# A minibinder on the strands of a TubC docking domain-containing protein

The surface the binder covers is made mostly of β-strands, bordered by loops and helices, and mixes nonpolar, polar and charged side chains. It belongs to a TubC N-terminal docking domain-containing protein from *Sporolactobacillus putidus*.

Target sequence: MENMNADEIIRSAEKEGCALSVENGYLKGSKQIPSRLMESLKANKQSIIEYLSRDSKARAAGFMVGVPGELYTLSVSRRADIFIEQINGVWTAYRSTYITGRPVNAYSKTIATGETLDYVLMKAKGYLQYIDRFRQRKRK

Starting minibinder, 64 residues: MYTPEDKEIIREFAREFLGRVQRGEEDPVTFPVEKKDGTVIEVTAANEEEFRREAARLLELLRQ

Computed backbone of the complex, before any changes:
């Protein structure tokens, strides 16, 4: 379509040296926002704000940023990690377990899917807490 | 927009870094990636902030 999506607008601004951020619900740039992007930015303001808030939400929940706005990760054990990303527009938390510690031998199990990053982060945290309780009890 | 291939490379880097953290190692993780033209890119991370920065740099270098 004619409109750029949130990540395209953010990347375009960054190419011109303008880092976008959110302050008190307002979208701001590290310098004046390029005028050619202003109509797209106004048309997509809420999507941009939501996109920019993802990294901080994920970090607050203990996840590391893999791909800004798109992929978050946290280690579960020596052979398993949790990943969170959108798959077909749906936020998905899943565990990848690696045979011999190589990515090509991984298999995945879905922990949760949801419409929001917040929901999936909550479910992933609950899953981690549940696993930790089992490990502590089974170690006897 | 990041490609599935770019995301897979970042997942591999993340696993190497997270593996170090799980083992309690203090040494930086060095992660090499070979571009299609044969050039080798190396990224290094000792903590989460460096990982975030180096992952972003790797993504940019792969798009060239």
């Amino acid at each position: 379509m004619e409109n750029m999506n949130a990540d395209e607008i953010i990347r375009s601004a960054e190419k011109e040296g303008c880092a976008l951020s959110v302050e008190n619900g307002y979208l701001k740039g590290s310098k004046q926002i390029p005028s050619r992007l202003m109509e797209s930015l106004k048309a997509n303001k809420q999507s941009i704000i939501e996109y920019l808030s993802r990294d901080s939400k994920a970090r607050a929940a203990g996840f590391m940023v893999g791909v800004p706005g798109e992929l978050y990760t946290l280690s579960v054990s020596r052979r398993a990690d949790i990943f969170i990303e959108q798959i077909n527009g749906v936020w998905t938390a899943y565990r990848s377990t690696y045979i011999t510690g190589r990515p090509v031998n991984a298999y995945s199990k879905t922990i949760a899917t949801g419409e929001t990053l917040d929901y999936v982060l909550m479910k992933a945290k609950g899953y981690l807490q549940y696993i930790d309780r089992f490990r502590q009890r089974k170690r006897k | 927009m990041y490609t599935p291939e770019d995301k897979e490379i970042i997942r591999e880097f993340a696993r190497e870094f997270l593996g170090r953290v799980q083992r309690g190692e203090e040494d930086p993780v060095t992660f090499p990636v070979e571009k299609k033209d044969g050039t080798v890119i190396e990224v290094t991370a000792a903590n989460e902030e460096e990982f975030r920065r180096e992952a972003a740099r790797l993504l940019e270098l792969l798009r060239q």

Every binding effect described here, like every structure, is predicted by computer rather than measured. Each round makes replacements in the working design, the best binder so far, and is judged against it. Residues belong to the binder unless identified as the target's.

## The two helices against the target's strands

Round 1 changes Glu48 to Ala in helix 2. The starting design has no reliable placement on the target, so Glu48 has no assignable contacts. Computed binding stays about level, and the replacement is dropped. The variant cannot be placed either, leaving nothing structural to interpret.

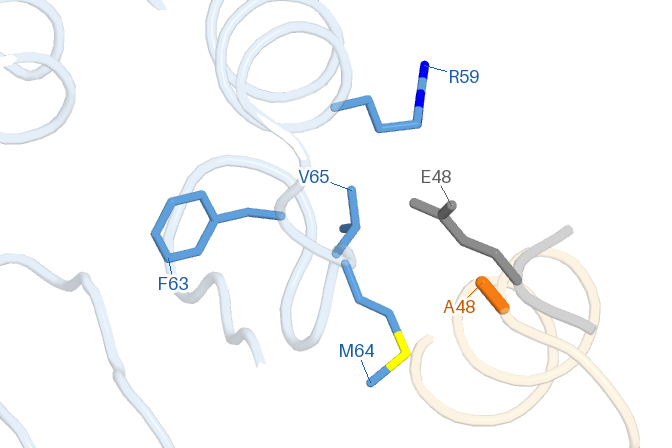
Glu48 to Ala, with the old side chain in gray, the new in orange, and target Arg59, Phe63, Met64 and Val65 in blue. Each close-up shows one of several predicted models, with close polar atoms joined by dashes; some don't hold up in repeat predictions, and the text doesn't count them.

Round 2 combines Leu18 to Asn in helix 1 with Arg52 to Glu in helix 2, again with no earlier contacts to consult. The pair is predicted to improve binding greatly and is kept. The binder now settles into place: Asn18 hydrogen-bonds to target Thr73 and Asp81, while Glu52 forms a salt bridge with target Arg59, lies against target Met64 and hydrogen-bonds to the backbone of target Val65. Both appear to supply complementary polar groups, though their shares cannot be separated.

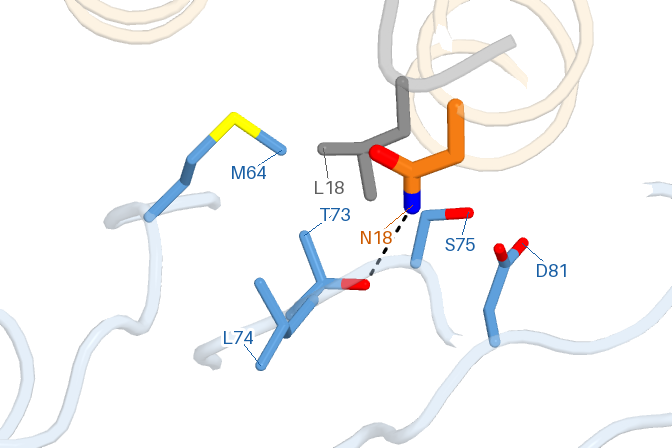
Leu18 to Asn, near target Thr73, Ser75 and Asp81.

Round 3 changes Phe13 to Leu, at a helix 1 position without lasting target contact, and Glu52 to Arg, at the salt bridge to target Arg59. Computed binding falls sharply, and both are discarded. The placement becomes uncertain again, plausibly because two arginines repel, although Leu13 may contribute.

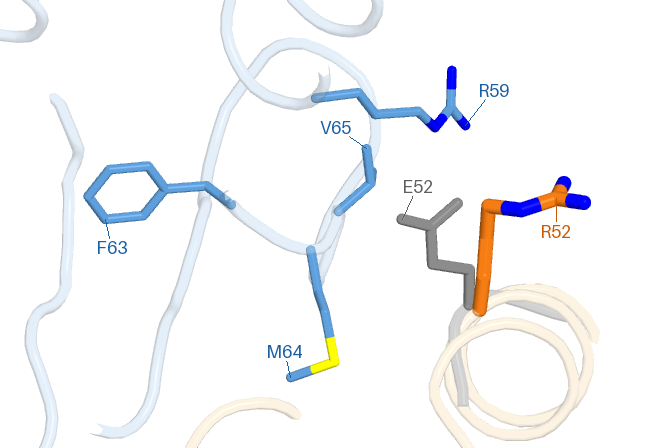
Glu52 to Arg, overlaid on the earlier design's pose beside target Arg59, Met64 and Val65.

Round 4 tries Glu48 to Asn and Leu59 to Val in helix 2, where the old residues touch target Met64 and Val67, respectively. Predicted binding hardly moves, so the working design stands. Both smaller side chains keep those partners, which may explain the tolerance. Meanwhile Lys7 trades its salt bridge with target Glu70 for one with target Glu85.

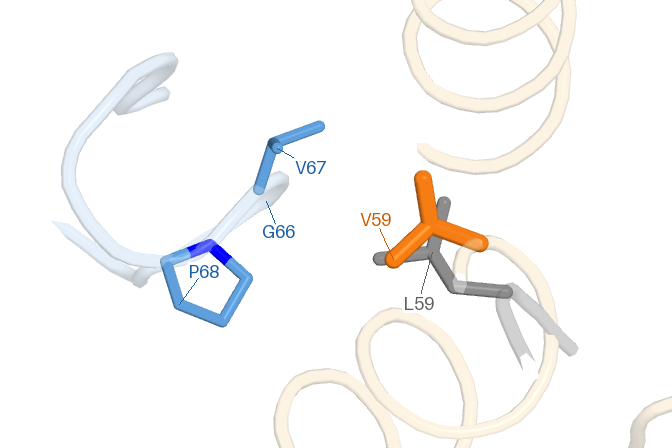
Leu59 to Val, beside target Gly66, Val67 and Pro68.

Round 5 pairs Asn18 to Leu with Leu59 to Phe. The asparagine hydrogen-bonds to target Thr73 and Asp81, and Leu59 rests on target Val67. The combination is predicted to impair binding severely and is set aside. No dependable pose remains. Leucine's side chain cannot make those hydrogen bonds and phenylalanine may be too bulky, so either could be responsible.

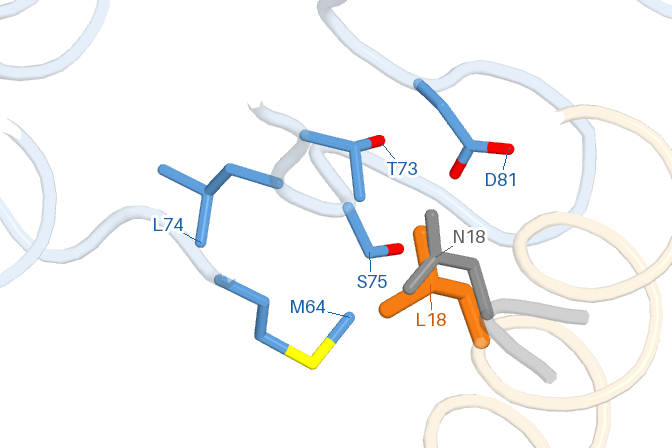
Asn18 to Leu, with target Thr73, Ser75 and Asp81.

Round 6 replaces two residues that touch target Met64, Phe17 to Met and Glu48 to Tyr. Computed binding is essentially unchanged, and neither is retained. Tyr48 still meets that methionine, whereas Met17 makes no persistent contact. Asn18 gains hydrogen bonds to target Ser75 and the backbone of target Ala80, perhaps compensating, and Lys7 again switches to target Glu85.

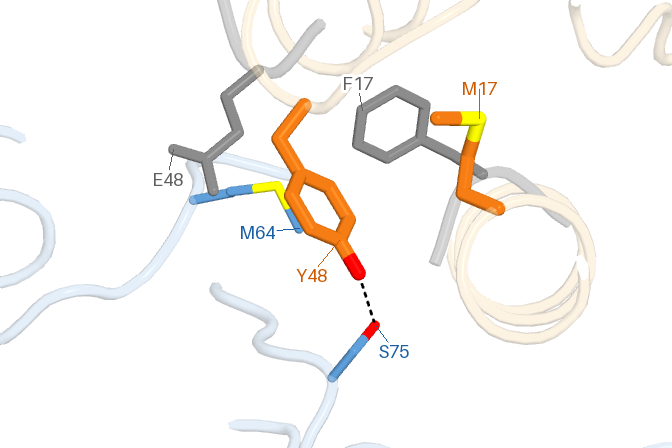
Glu48 to Tyr and Phe17 to Met, near target Met64 and Ser75.

## Along helix 1

Round 7 changes only Lys7 to Gln. The lysine lies against target Glu70 and forms a salt bridge with it. Computed binding goes down, so Lys7 stays. Gln7 merely grazes target Val67, Glu70, Leu71 and Glu85. A positive charge here seems useful, whichever of the two glutamates it reaches.

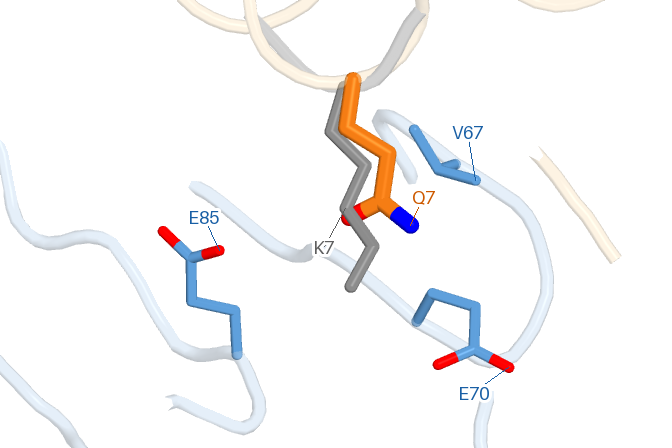
Lys7 to Gln, with target Val67, Glu70 and Glu85.

Round 8 changes Gly19 to Ala, at a position with no regular target contact. The replacement is predicted to improve binding and enters the working design. Ala19 also has no steady partner, though Tyr2 gains contact with target Glu70. Alanine favors helices more than glycine does, so it may steady the turn carrying Asn18.

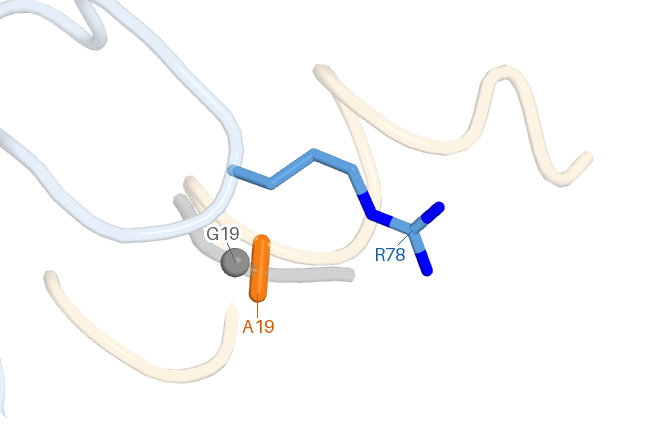
Gly19 to Ala, with target Arg78.

Round 9 makes Lys7 to Glu, at the salt bridge with target Glu70, and Glu12 to Ala, where there is no consistent contact. Computed binding drops steeply, and the pair is rejected. The binder can no longer be placed reliably. An acid facing target Glu70 and Glu85 is the likelier cause, although it is not tested alone.

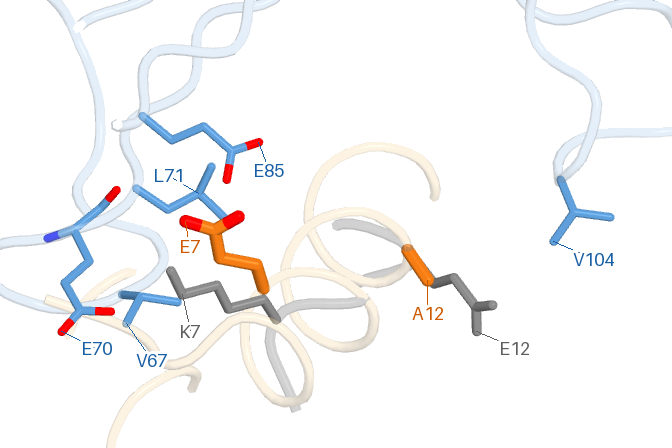
Lys7 to Glu and Glu12 to Ala, overlaid on the earlier design's pose with target Glu70, Glu85 and Val104.

## The nonpolar patch and its surroundings

Round 10 combines Tyr2 to Phe with Glu52 to Arg. Tyr2, in a loop, touches target Arg11, Val67 and Glu70, while Glu52 engages target Arg59, Met64 and Val65. The pair is predicted to impair binding greatly and is not kept. Phe2 loses target Arg11, and Arg52 sits close to the positive target Arg59, without the salt bridge or backbone hydrogen bond. Ala14 and Phe51 also lose contact with target Phe83 and Thr73, respectively, suggesting that repulsion shifts the binder.

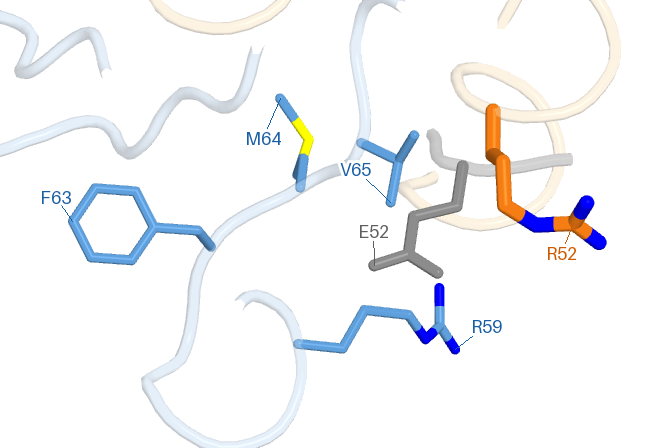
Glu52 to Arg, beside target Arg59, Met64 and Val65.

Round 11 changes Glu60 to Ala, at a helix 2 position without a steady target partner. Predicted binding holds about even, and Glu60 remains. Ala60 likewise finds no partner, so this side chain probably matters little to the interface.

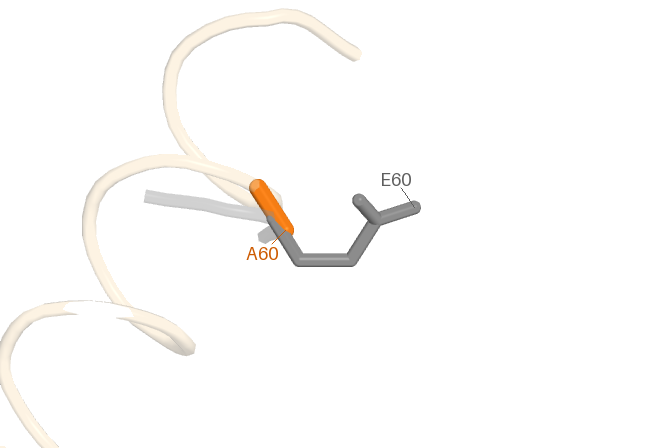
Glu60 to Ala, with no target residue close enough to draw.

Round 12 makes Arg11 to Gln and Phe51 to Glu. The binder's Arg11 leans on target Phe83 and pairs with target Glu85, while Phe51 covers target Met64, Gly66 and Thr73. Computed binding goes far down, and both are discarded. The variant has no trustworthy placement. Losing a salt bridge and putting a charge on a largely nonpolar patch could each be costly.

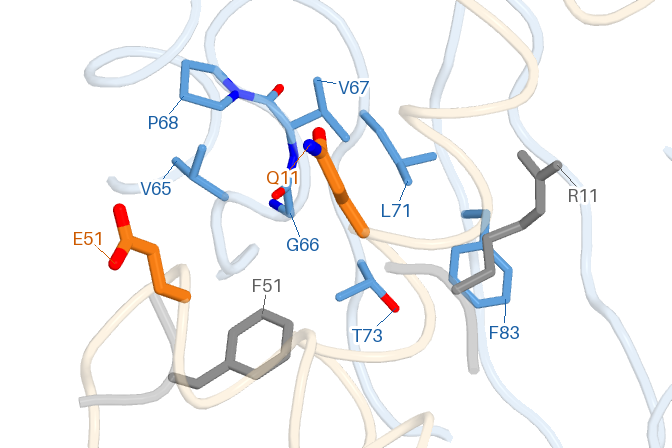
Arg11 to Gln and Phe51 to Glu, overlaid on the earlier design's pose with target Gly66, Thr73 and Phe83.

Round 13 tries Glu12 to Gln in helix 1 and Pro32 to Arg in the binder's first strand. Neither old residue touches the target consistently. Computed binding goes up, and both are carried forward. The new residues also lack stable contacts, so the interface does not explain the gain. Removing proline may regularize the strand, or the more positive overall charge may help.

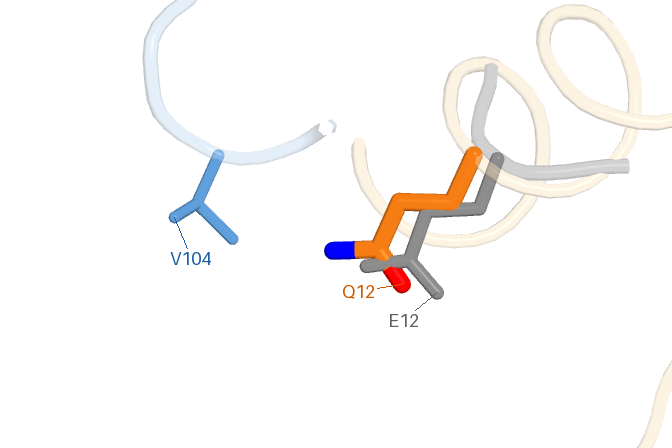
Glu12 to Gln, with target Val104.

## Polar contacts on both helices

Round 14 pairs Arg15 to Asp with Glu52 to Gln. Arg15 forms a salt bridge with target Asp81 and touches target Tyr98, and Glu52 pairs with target Arg59. A large loss of binding is predicted, leaving the working design unchanged. Asp15 still touches the tyrosine but brings a negative charge near target Asp81. Gln52 keeps the packing and backbone hydrogen bond without the salt bridge. With so much contact preserved, charge is the probable cause, at either or both positions.

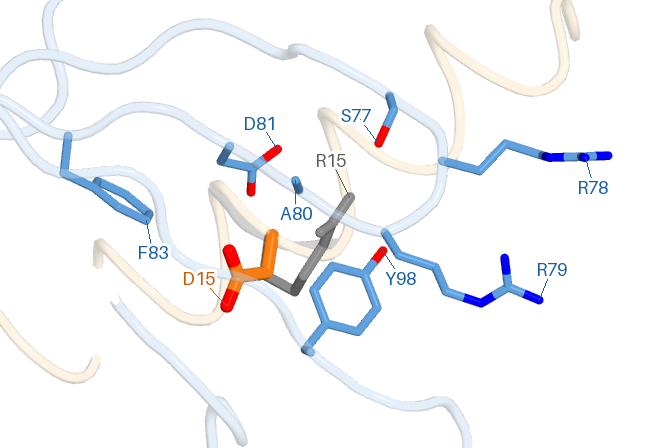
Arg15 to Asp, near target Asp81, Phe83 and Tyr98.

Round 15 changes Lys7 to Ala and Leu59 to Ile, whose original partners are target Glu70 and Val67, respectively. The replacements are predicted to impair binding and are dropped. Ile59 keeps its contact, but Ala7 only brushes target Leu71. As in round 7, the missing salt bridge is the likely reason.

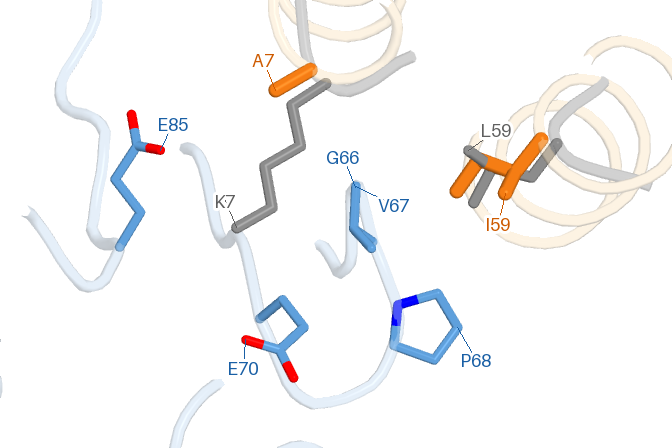
Leu59 to Ile and Lys7 to Ala, with target Val67, Glu70 and Glu85.

Round 16 makes Asn18 to Leu and Glu52 to Arg, at the hydrogen bonds to target Thr73 and Asp81 and the salt bridge to target Arg59. Computed binding falls heavily, and neither is kept. Leu18 rests on target Met64 and Ser75 without hydrogen bonding, Arg52 faces the like charge of target Arg59, and Phe51 leaves target Gly66. This reversal of round 2 supports the importance of the polar pair without distinguishing its members.

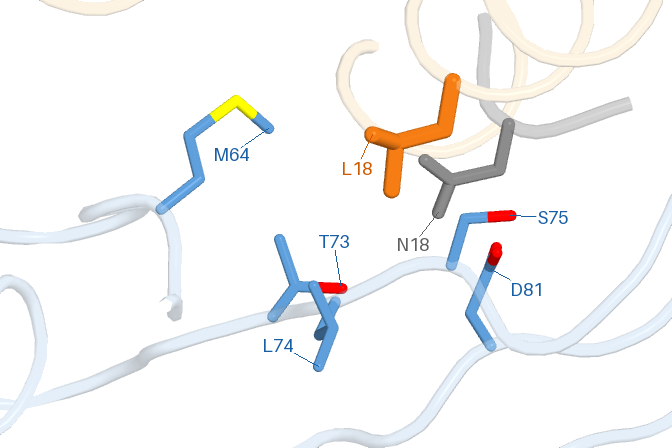
Asn18 to Leu, near target Met64, Thr73, Ser75 and Asp81.

## The whole interface

The best design carries Glu12 to Gln, Leu18 to Asn, Gly19 to Ala, Pro32 to Arg and Arg52 to Glu. It is predicted to bind far better than the start, with a confidently modelled interface.

Final sequence: MYTPEDKEIIRQFAREFNARVQRGEEDPVTFRVEKKDGTVIEVTAANEEEFEREAARLLELLRQ

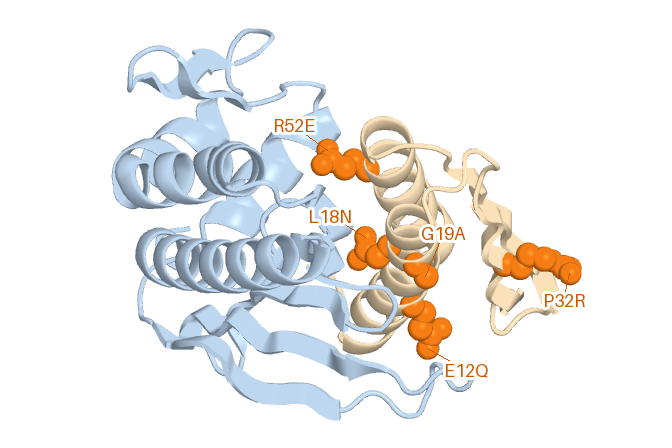
The final complex, with the target pale blue, the binder pale orange and side chains that differ from the start as orange spheres.

The predictions favor a binder that matches this target's charges locally. That means an acid at position 52 for target Arg59, and positive side chains at 7, 11 and 15 for target Glu70, Glu85 and Asp81. Position 18 suits a compact hydrogen-bonding residue such as asparagine, facing target Thr73 and Asp81. Of these, only position 7 is tested alone; the rest are inferred from paired replacements and contacts.

Nonpolar packing completes the modelled interface: Phe51 covers target Met64 and Gly66, Ile10 meets target Val67 and Leu71, and Ala14 meets target Phe83. An aliphatic residue suits position 59, while 17, 48 and 60 appear tolerant. Alanine at 19 and the Gln12 and Arg32 pair are favored despite lacking steady contacts.

The predictions argue against arginine at 52, an acid at 7, 15 or 51, a neutral residue at 7, and leucine at 18.